# Fitting a helical minibinder to a plasmid mobilization protein

A site made of helices poses a problem of mixed chemistry. Here leucines, valines and methionines that favor burial lie among arginines and acidic residues that need water or a polar partner, so a binder has to cover the first kind without stranding the second. The target is a plasmid mobilization protein from Frankiaceae, and the binder has 94 residues in four helices.

Target sequence: MGRQGAVGHRQHQRPARHHRCNLRFDDDEYAEIAAAARAVDLTPAGFLAEAGLAVARNTRLPMESVEREEMRELVRLAELVRRVGTNVNQAVALYHTTGVAPPALLTVAEMTTRVMRQIDMLATQIGRRIQP

Starting binder: SEAIREAIEALREQREVLEKMVEVLYELIRLGGRDPERARELLRELRELFREFERLHERIDYRGLWESFVEFQRRNYPDFEPDPEEEEAFLNPR

Predicted structure:
């Protein structure tokens, strides 16, 4: 159940939330929180609740959460790369069969270029992490 | 970690192969069906690039990557079960 002592406080927040936490911040800390909340159109209390839930739902540690996101992206990227190879091979086979450039050739080239950019982003991000 | 590092290295090499494929694909597009001998040369080059691309897939431990993904998902969602169709597609590509 949550904390909250004996008083019959309505443990409400927006909406259906029954538990409260009393938090204290100095002026600089609160200014940072308020600015971050404003950037996503939330109140400071709403921002803190969502940030706390996001951390709790992802991992107990921020580093573990980042590793999980990177693994998800790596798996998705490996699948996309395989699919690009298949699409290129199919376009080549069609070109061989018909003797004319198939309409999909441009689409495949654009998709391939997009996947190259995703590889660049992910490999750079993870490469920084795994280098000593 | 070592499996992840090896996978990243293989993906970087595949990225270089994809760049060469894109160059050949755009040359085929510009050719527009003119000059059939040049088109055959370009298609042969694409086939060689595709063979190199496929060889690089063999360096990636797809089962290890998938198992790591499931493990990380379960840290956040202990009852997480992967979609059987997605798992099959990832582990046994067609």
């Amino acid at each position: 159940m949550g904390r909250q002592g004996a008083v019959g406080h309505r443990q409400h927040q927006r909406p259906a939330r029954h538990h409260r936490c009393n938090l204290r911040f100095d002026d600089d800390e609160y200014a940072e929180i308020a600015a971050a909340a404003r950037a996503v159109d939330l109140t400071p209390a709403g921002f803190l609740a969502e940030a706390g839930l996001a951390v709790a739902r992802n991992t107990r540690l921020p580093m573990e959460s980042v590793e999980r996101e990177e693994m998800r992206e790596l798996v998705r990227l490996a699948e996309l790369v395989r699919r690009v190879g298949t699409n290129v091979n199919q376009a080549v086979a069609l070109y061989h069969t018909t003797g004319v450039a198939p309409p999909a050739l441009l689409t495949v080239a654009e998709m391939t270029t997009r996947v190259m950019r995703q590889i660049d982003m992910l490999a750079t991000q993870i490469g920084r992490r795994i280098q000593p | 970690s070592e499996a992840i590092r090896e996978a990243i290295e293989a993906l970087r090499e595949q990225r270089e192969v994809l760049e060469k494929m894109v160059e050949v694909l755009y040359e085929l597009i510009r050719l527009g069906g003119r000059d059939p001998e040049r088109a055959r040369e370009l298609l042969r080059e694409l086939r060689e690039l595709f063979r190199e691309f496929e060889r690089l897939h063999e360096r990636i431990d797809y089962r290890g990557l998938w198992e790591s993904f499931v493990e990380f998902q379960r840290r956040n969602y202990p009852d997480f079960e992967p979609d059987p169709e997605e798992e099959e597609a990832f582990l046994n590509p067609r």

All structures here are predictions, and every effect on binding is computed from them rather than measured. Each mutant is made from the running best and compared with it. Substitutions always refer to the binder.

## 1. Q14R+H57Y

Q14R+H57Y leaves predicted affinity about the same. On helix 1, Arg14 rests against target Val81, which Gln14 only grazes. On helix 2, Tyr57 gains a hydrogen bond to target Arg82 but gives up the contact His57 makes with Val81. These changes may offset one another, and the starting design remains the running best.

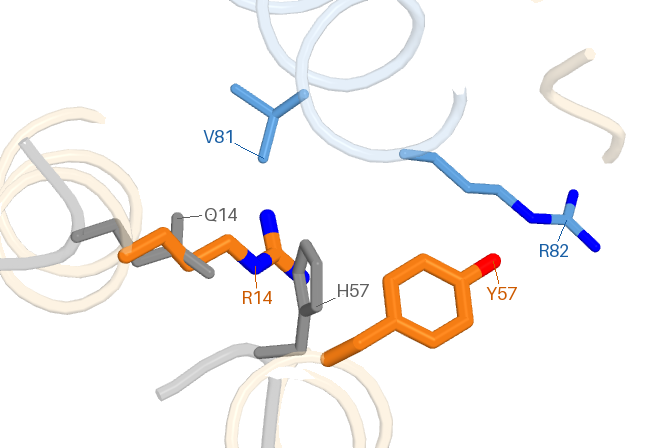
H57Y and Q14R beside target Val81 and Arg82, with old side chains in gray, new ones in orange and target residues in blue. Dashes in these pictures mark polar contacts in a single prediction; some don't hold up in repeat predictions, and the text doesn't count them.

## 2. F50Y

The F50Y mutant is a better predicted binder. Like phenylalanine, the tyrosine on helix 2 lies against target Gly85 and Asn89, where the glycine leaves room for a ring. A hydroxyl may suit the polar surroundings of Asn89, though no new hydrogen bond appears to confirm this. F50Y becomes the running best.

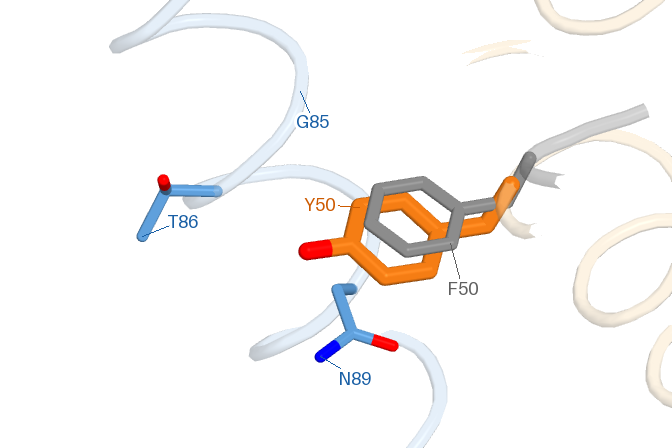
F50Y with target Gly85, Thr86 and Asn89.

## 3. I29T

With I29T, predicted affinity decreases sharply. Ile29 on helix 1 nestles against target Leu105 and Leu106, and the mutant cannot be placed reliably on the target. Threonine keeps the branched shape but is smaller and more polar, which probably suits these leucines poorly. Ile29 stays.

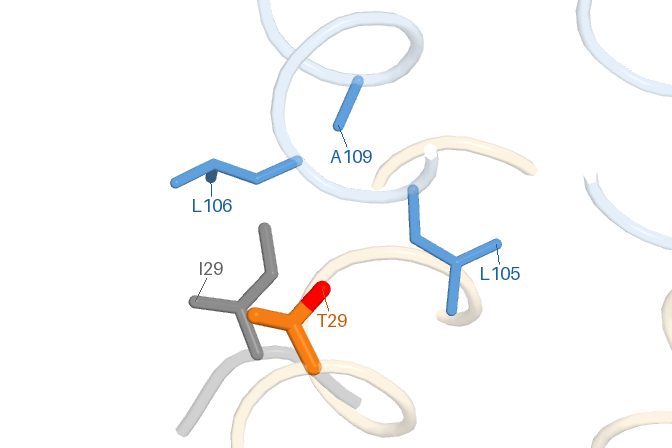
I29T with target Leu105, Leu106 and Ala109.

## 4. I29S

I29S is a poorer predicted binder. The short serine hardly reaches target Leu105 and Leu106, and contacts gained elsewhere, including binder Tyr26 with Leu106, do not compensate. Both substitutions at this position suggest a need for nonpolar bulk, although the contacts do not explain why serine costs less than threonine. Ile29 is again retained.

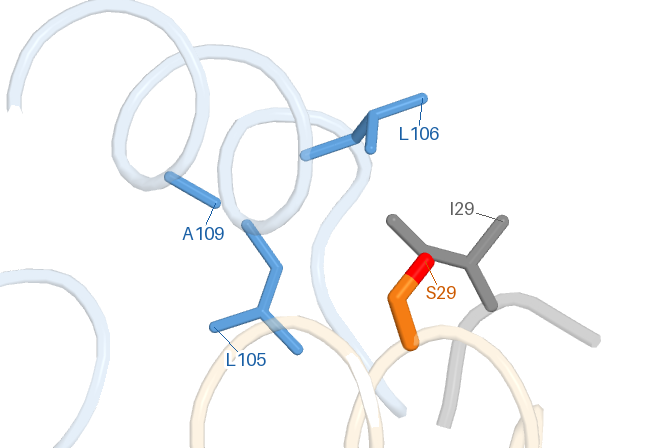
I29S with target Leu105, Leu106 and Ala109.

## 5. L65V

Predicted affinity decreases with L65V. In the running best, Leu65 on helix 3 meets target Met71, whereas valine loses that contact and merely brushes Val75. Both side chains are hydrophobic, so the likely issue is reach or valine's weaker preference for helices. The substitution is dropped.

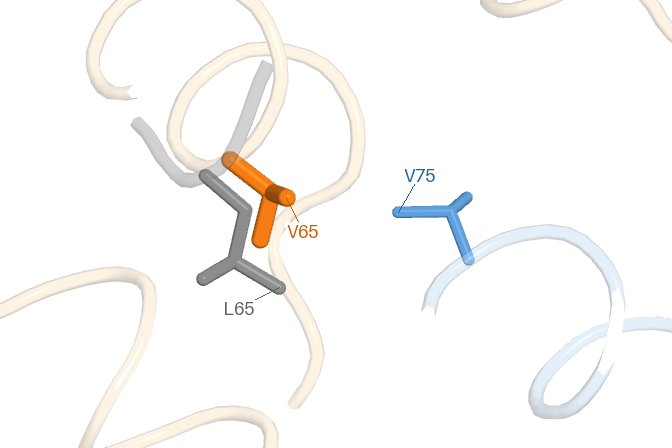
L65V near target Val75, with the old binder laid onto the new pose.

## 6. R12Y+E19W

R12Y+E19W gives a much poorer predicted binder. Beforehand, Arg12 skims target Ala123 and Glu19 leans on Met116, both from helix 1. The mutant has no dependable binding geometry. Replacing flexible, charged side chains with bulky rings may crowd the interface or disturb the helix, but neither substitution can be singled out. Both are discarded.

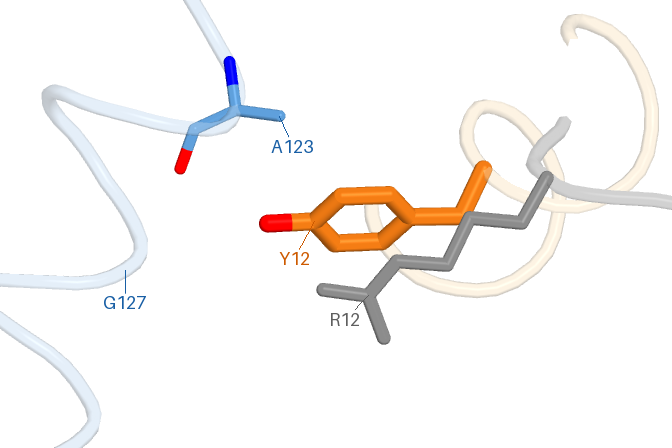
R12Y with target Ala123 and Gly127.

## 7. L18Q

L18Q causes a large decrease in predicted affinity. Leu18, midway along helix 1, sits against target Thr112 and Met116, and with glutamine the predicted arrangement becomes uncertain. An amide in this largely nonpolar area would probably shed water without finding replacement hydrogen bonds. Leu18 is kept.

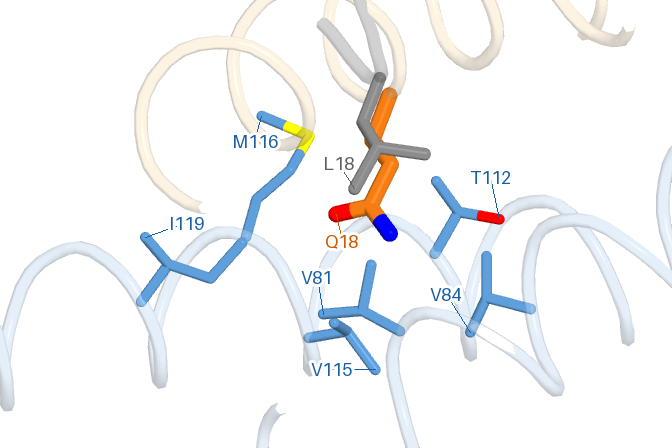
L18Q among target Val81, Val84, Thr112, Val115, Met116 and Ile119, with the mutant laid onto the earlier design's pose.

## 8. Y77F

The Y77F mutant is a poorer predicted binder. Tyr77, in the loop after helix 3, makes glancing contact with target Met63, Glu64 and Arg68, and phenylalanine keeps only the light touch on Arg68. The hydroxyl may suit this charged edge, but such faint contacts explain little. The running best is unchanged.

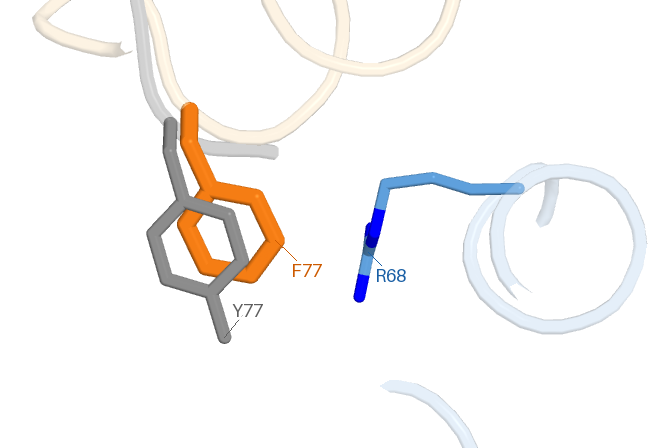
Y77F near target Arg68, with the old binder laid onto the new pose.

## 9. L11A

Predicted affinity decreases steeply with L11A. Leu11 on helix 1 presses against target Val81, and the alanine mutant yields no trustworthy complex. Alanine favors helices, so the more plausible cause is the gap left when leucine is cut back to a methyl group. Leu11 stays.

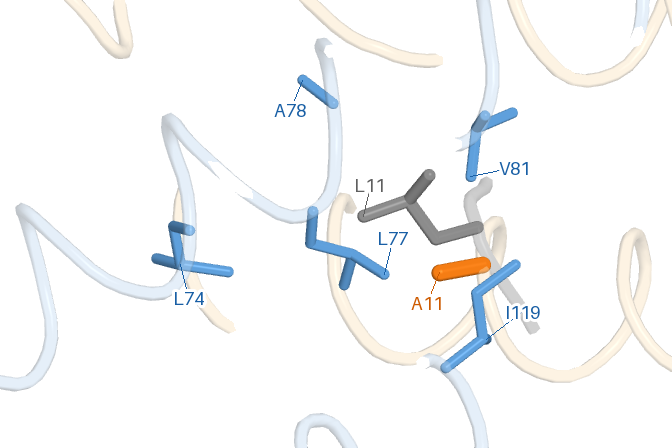
L11A among target Leu74, Leu77, Ala78, Val81 and Ile119.

## 10. L25F

L25F is a far poorer predicted binder. Leu25 on helix 1 contacts target Ala109, and phenylalanine extends this to Val88, Leu105 and Val108, while binder Val22 loses touch with target Met116. Touching more of the target need not mean fitting it better, and the rigid ring may wedge the helices out of their preferred alignment. It is not carried forward.

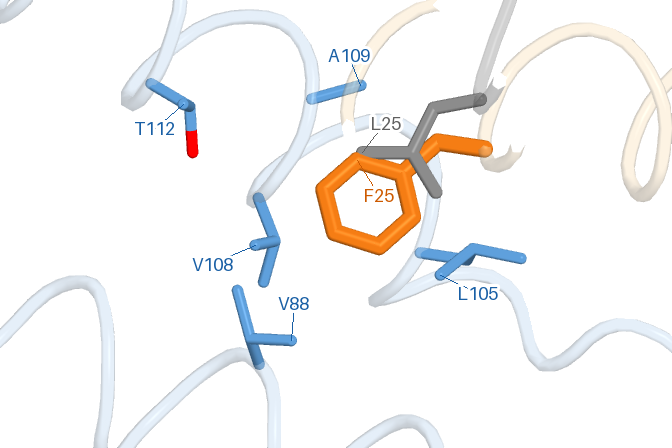
L25F among target Val88, Leu105, Val108, Ala109 and Thr112.

## 11. F72I

With F72I, predicted affinity increases. Phe72 on helix 3 lies against target Glu67 and Arg68, and isoleucine keeps only Glu67. Elsewhere binder Tyr26 gains target Leu106, His57 gains Ala78 and Phe90 gains Met71, although Val22 loses Met116. Removing a ring from the charged rim may let the binder settle more closely onto nonpolar surface. F72I joins F50Y in the running best.

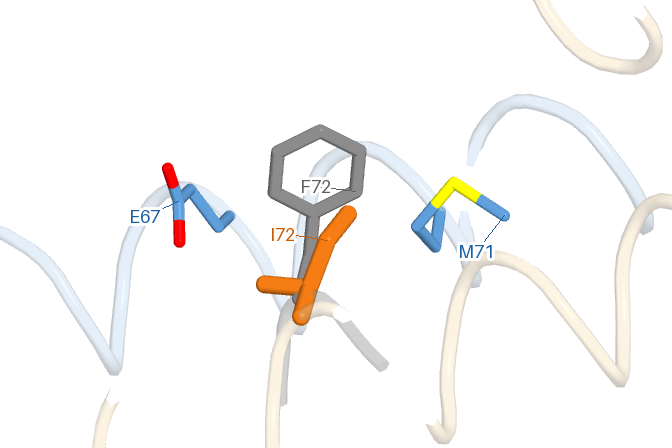
F72I beside target Glu67 and Met71, with the old binder laid onto the new pose.

## 12. I60L+P93V

I60L+P93V makes a poorer predicted binder. Ile60, in the loop after helix 2, just reaches target Ala78, while leucine holds no consistent contact. In the tail, Val93 meets target Val75 and Glu79 as proline does. Binder Leu11 also loses target Val81, and Met21 loses Val88, suggesting a shift of helix 1 that either substitution could cause. Neither is kept.

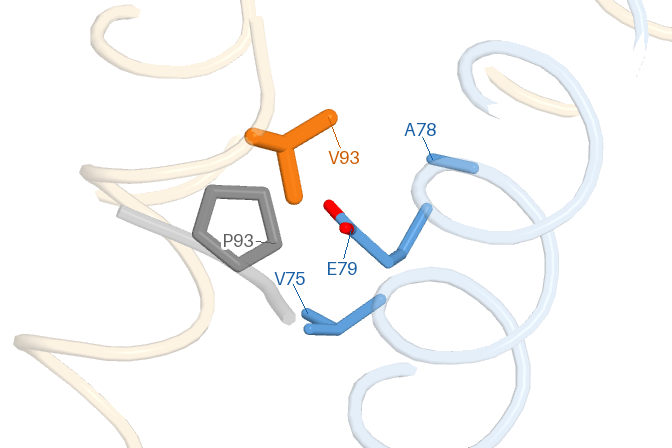
P93V with target Val75, Ala78 and Glu79.

## 13. R15I+Y26L

Predicted affinity decreases greatly with R15I+Y26L. On helix 1, Arg15 lies along target Met116 and Ile119 and forms a salt bridge with Asp120, while Tyr26 covers Leu106 and Ala109. The mutant docks differently, with Ile15 at target Val84, Gly85 and Val88, and Leu26 at Met71 and Leu74. The salt bridge and the ring may help set the binder's orientation, but their roles cannot be separated here. The pair is discarded.

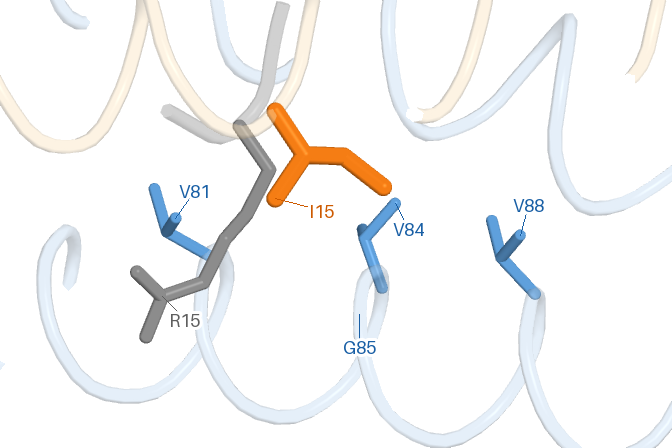
R15I near target Val81, Val84, Gly85 and Val88, with the old binder laid onto the new pose.

## 14. L25M

L25M makes little difference to predicted affinity. Leu25 now touches target Leu105 and Ala109, and methionine adds Val88 and Val108. These are the same partners that phenylalanine reaches, so the contrast probably lies in shape: a flexible chain can adapt where a ring cannot. Leu25 remains in the running best.

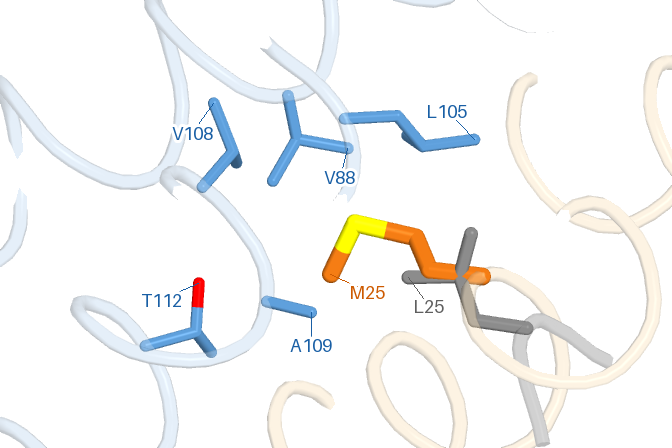
L25M among target Val88, Leu105, Val108, Ala109 and Thr112.

## 15. R15L+P93G

The R15L+P93G mutant is a much poorer predicted binder. No convincing complex emerges to replace the contacts of Arg15 with target Met116, Ile119 and Asp120, or of Pro93 with Val75 and Glu79. Leucine cannot form the salt bridge, and glycine probably loosens the tail. Both mutants lacking Arg15 fare badly, which points to its importance, though each carries a second substitution. The running best stands.

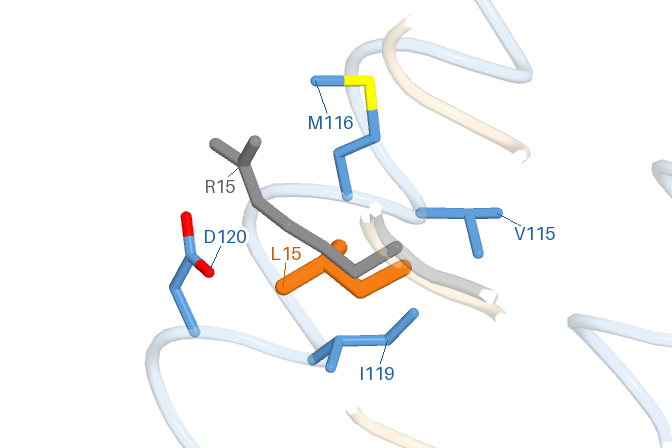
R15L near target Val115, Met116, Ile119 and Asp120, with the mutant laid onto the earlier design's pose.

## 16. R47E+F53H

R47E+F53H is a better predicted binder. On helix 2, Arg47 scarcely meets target His96, whereas Glu47 hydrogen-bonds to it and rests on Val92. His53 keeps the contacts of Phe53 with target Val81 and Arg82, loses Gly85, and adds a hydrogen bond to the Val81 backbone. Either new bond could contribute, since each pairs a polar group while preserving nonpolar contact. Both substitutions enter the running best.

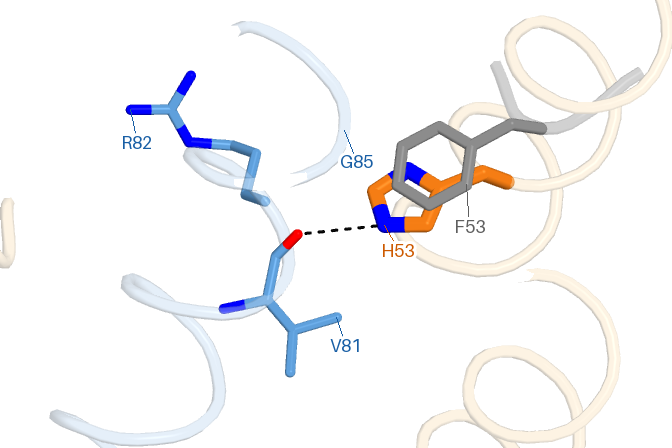
F53H with target Val81, Arg82 and Gly85.

## 17. L28F+N76R

With L28F+N76R, predicted affinity decreases. Phe28 on helix 1 firms up leucine's slight contacts with target Tyr95 and Leu105. Arg76 on helix 3 reaches target Met63 and Glu64, without a salt bridge, where asparagine has no lasting partner. Binder Met21 loses target Val88, but the contacts offer no clear explanation for the decline. Neither substitution is retained.

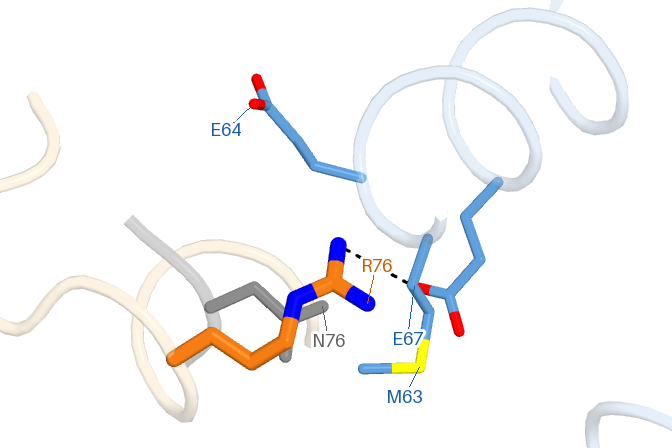
N76R near target Met63, Glu64 and Glu67, with the old binder laid onto the new pose.

## 18. Y50E+H53F

Y50E+H53F produces a far poorer predicted binder. Glu50 hydrogen-bonds to target Asn89 but no longer covers Gly85. Restoring Phe53 removes the hydrogen bond to the target's Val81 backbone and trades Arg82 for Gly85. Earlier running bests tolerate Phe53, so losing the ring at position 50 may be the larger cost, though it is not tested alone. Tyr50 and His53 stay.

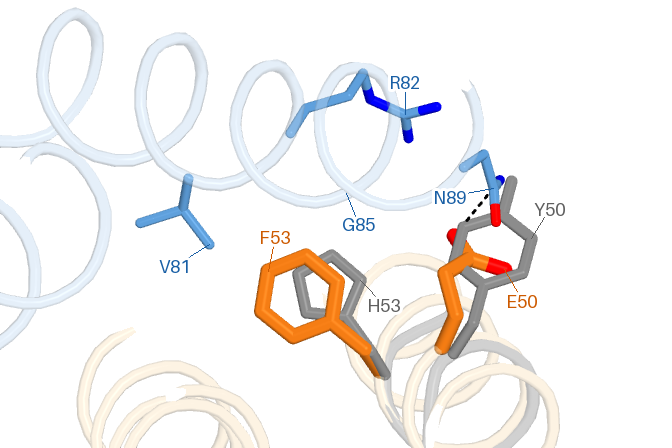
H53F and Y50E beside target Val81, Arg82, Gly85 and Asn89, with the old binder laid onto the new pose.

## 19. F69Y

Predicted affinity is essentially unchanged by F69Y. On helix 3, tyrosine keeps the ring's contacts with target Arg68 and Met71 and adds a hydrogen bond to Arg68. Water probably competes well for that arginine, leaving little net gain. Phe69 is kept.

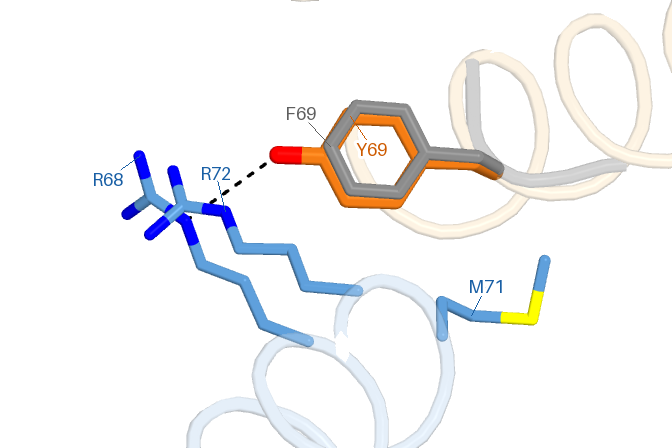
F69Y with target Arg68, Met71 and Arg72.

## What this target wants from a binder

The best design overall carries R47E+F50Y+F53H+F72I. It is a far better predicted binder than the start, and its interface is modelled with confidence.

Final binder: SEAIREAIEALREQREVLEKMVEVLYELIRLGGRDPERARELLRELEELYREHERLHERIDYRGLWESFVEIQRRNYPDFEPDPEEEEAFLNPR

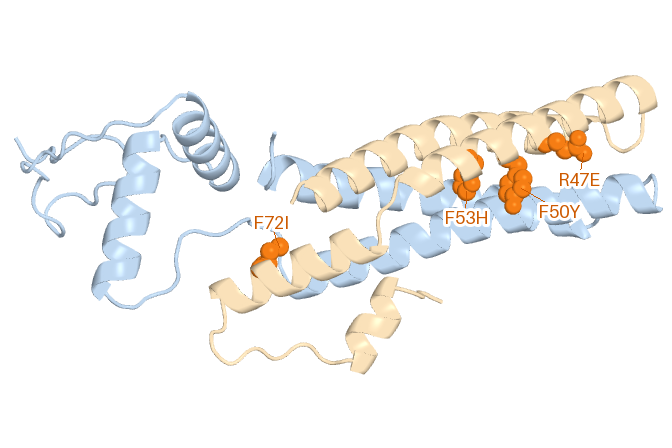
The whole final complex, with the target in pale blue, the binder in pale orange and side chains that differ from the start as orange spheres.

The predictions favor a well-fitted aliphatic stripe on binder helix 1: Leu11 against target Val81, Leu18 against Thr112 and Met116, and Ile29 against Leu105 and Leu106. Position 25 accepts leucine or methionine. Arg15, paired with target Asp120, appears worth preserving, although it is only ever replaced alongside another residue.

On helix 2, they favor a ring at position 50 over target Gly85 and Asn89, with tyrosine ahead of phenylalanine. Glu47 and His53 are favored as a pair, offering hydrogen bonds to target His96 and the Val81 backbone. Around helix 3, they favor leucine at 65 against target Met71, either phenylalanine or tyrosine at 69, isoleucine over phenylalanine at 72, and tyrosine at 77.

The changes to avoid, according to these predictions, are shrinking the helix 1 anchors or making them polar, forcing phenylalanine into position 25, and placing bulky rings at 12 and 19 together. Extra contacts and hydrogen bonds do not by themselves raise predicted affinity, and they seem useful only when the nonpolar fit around them is preserved.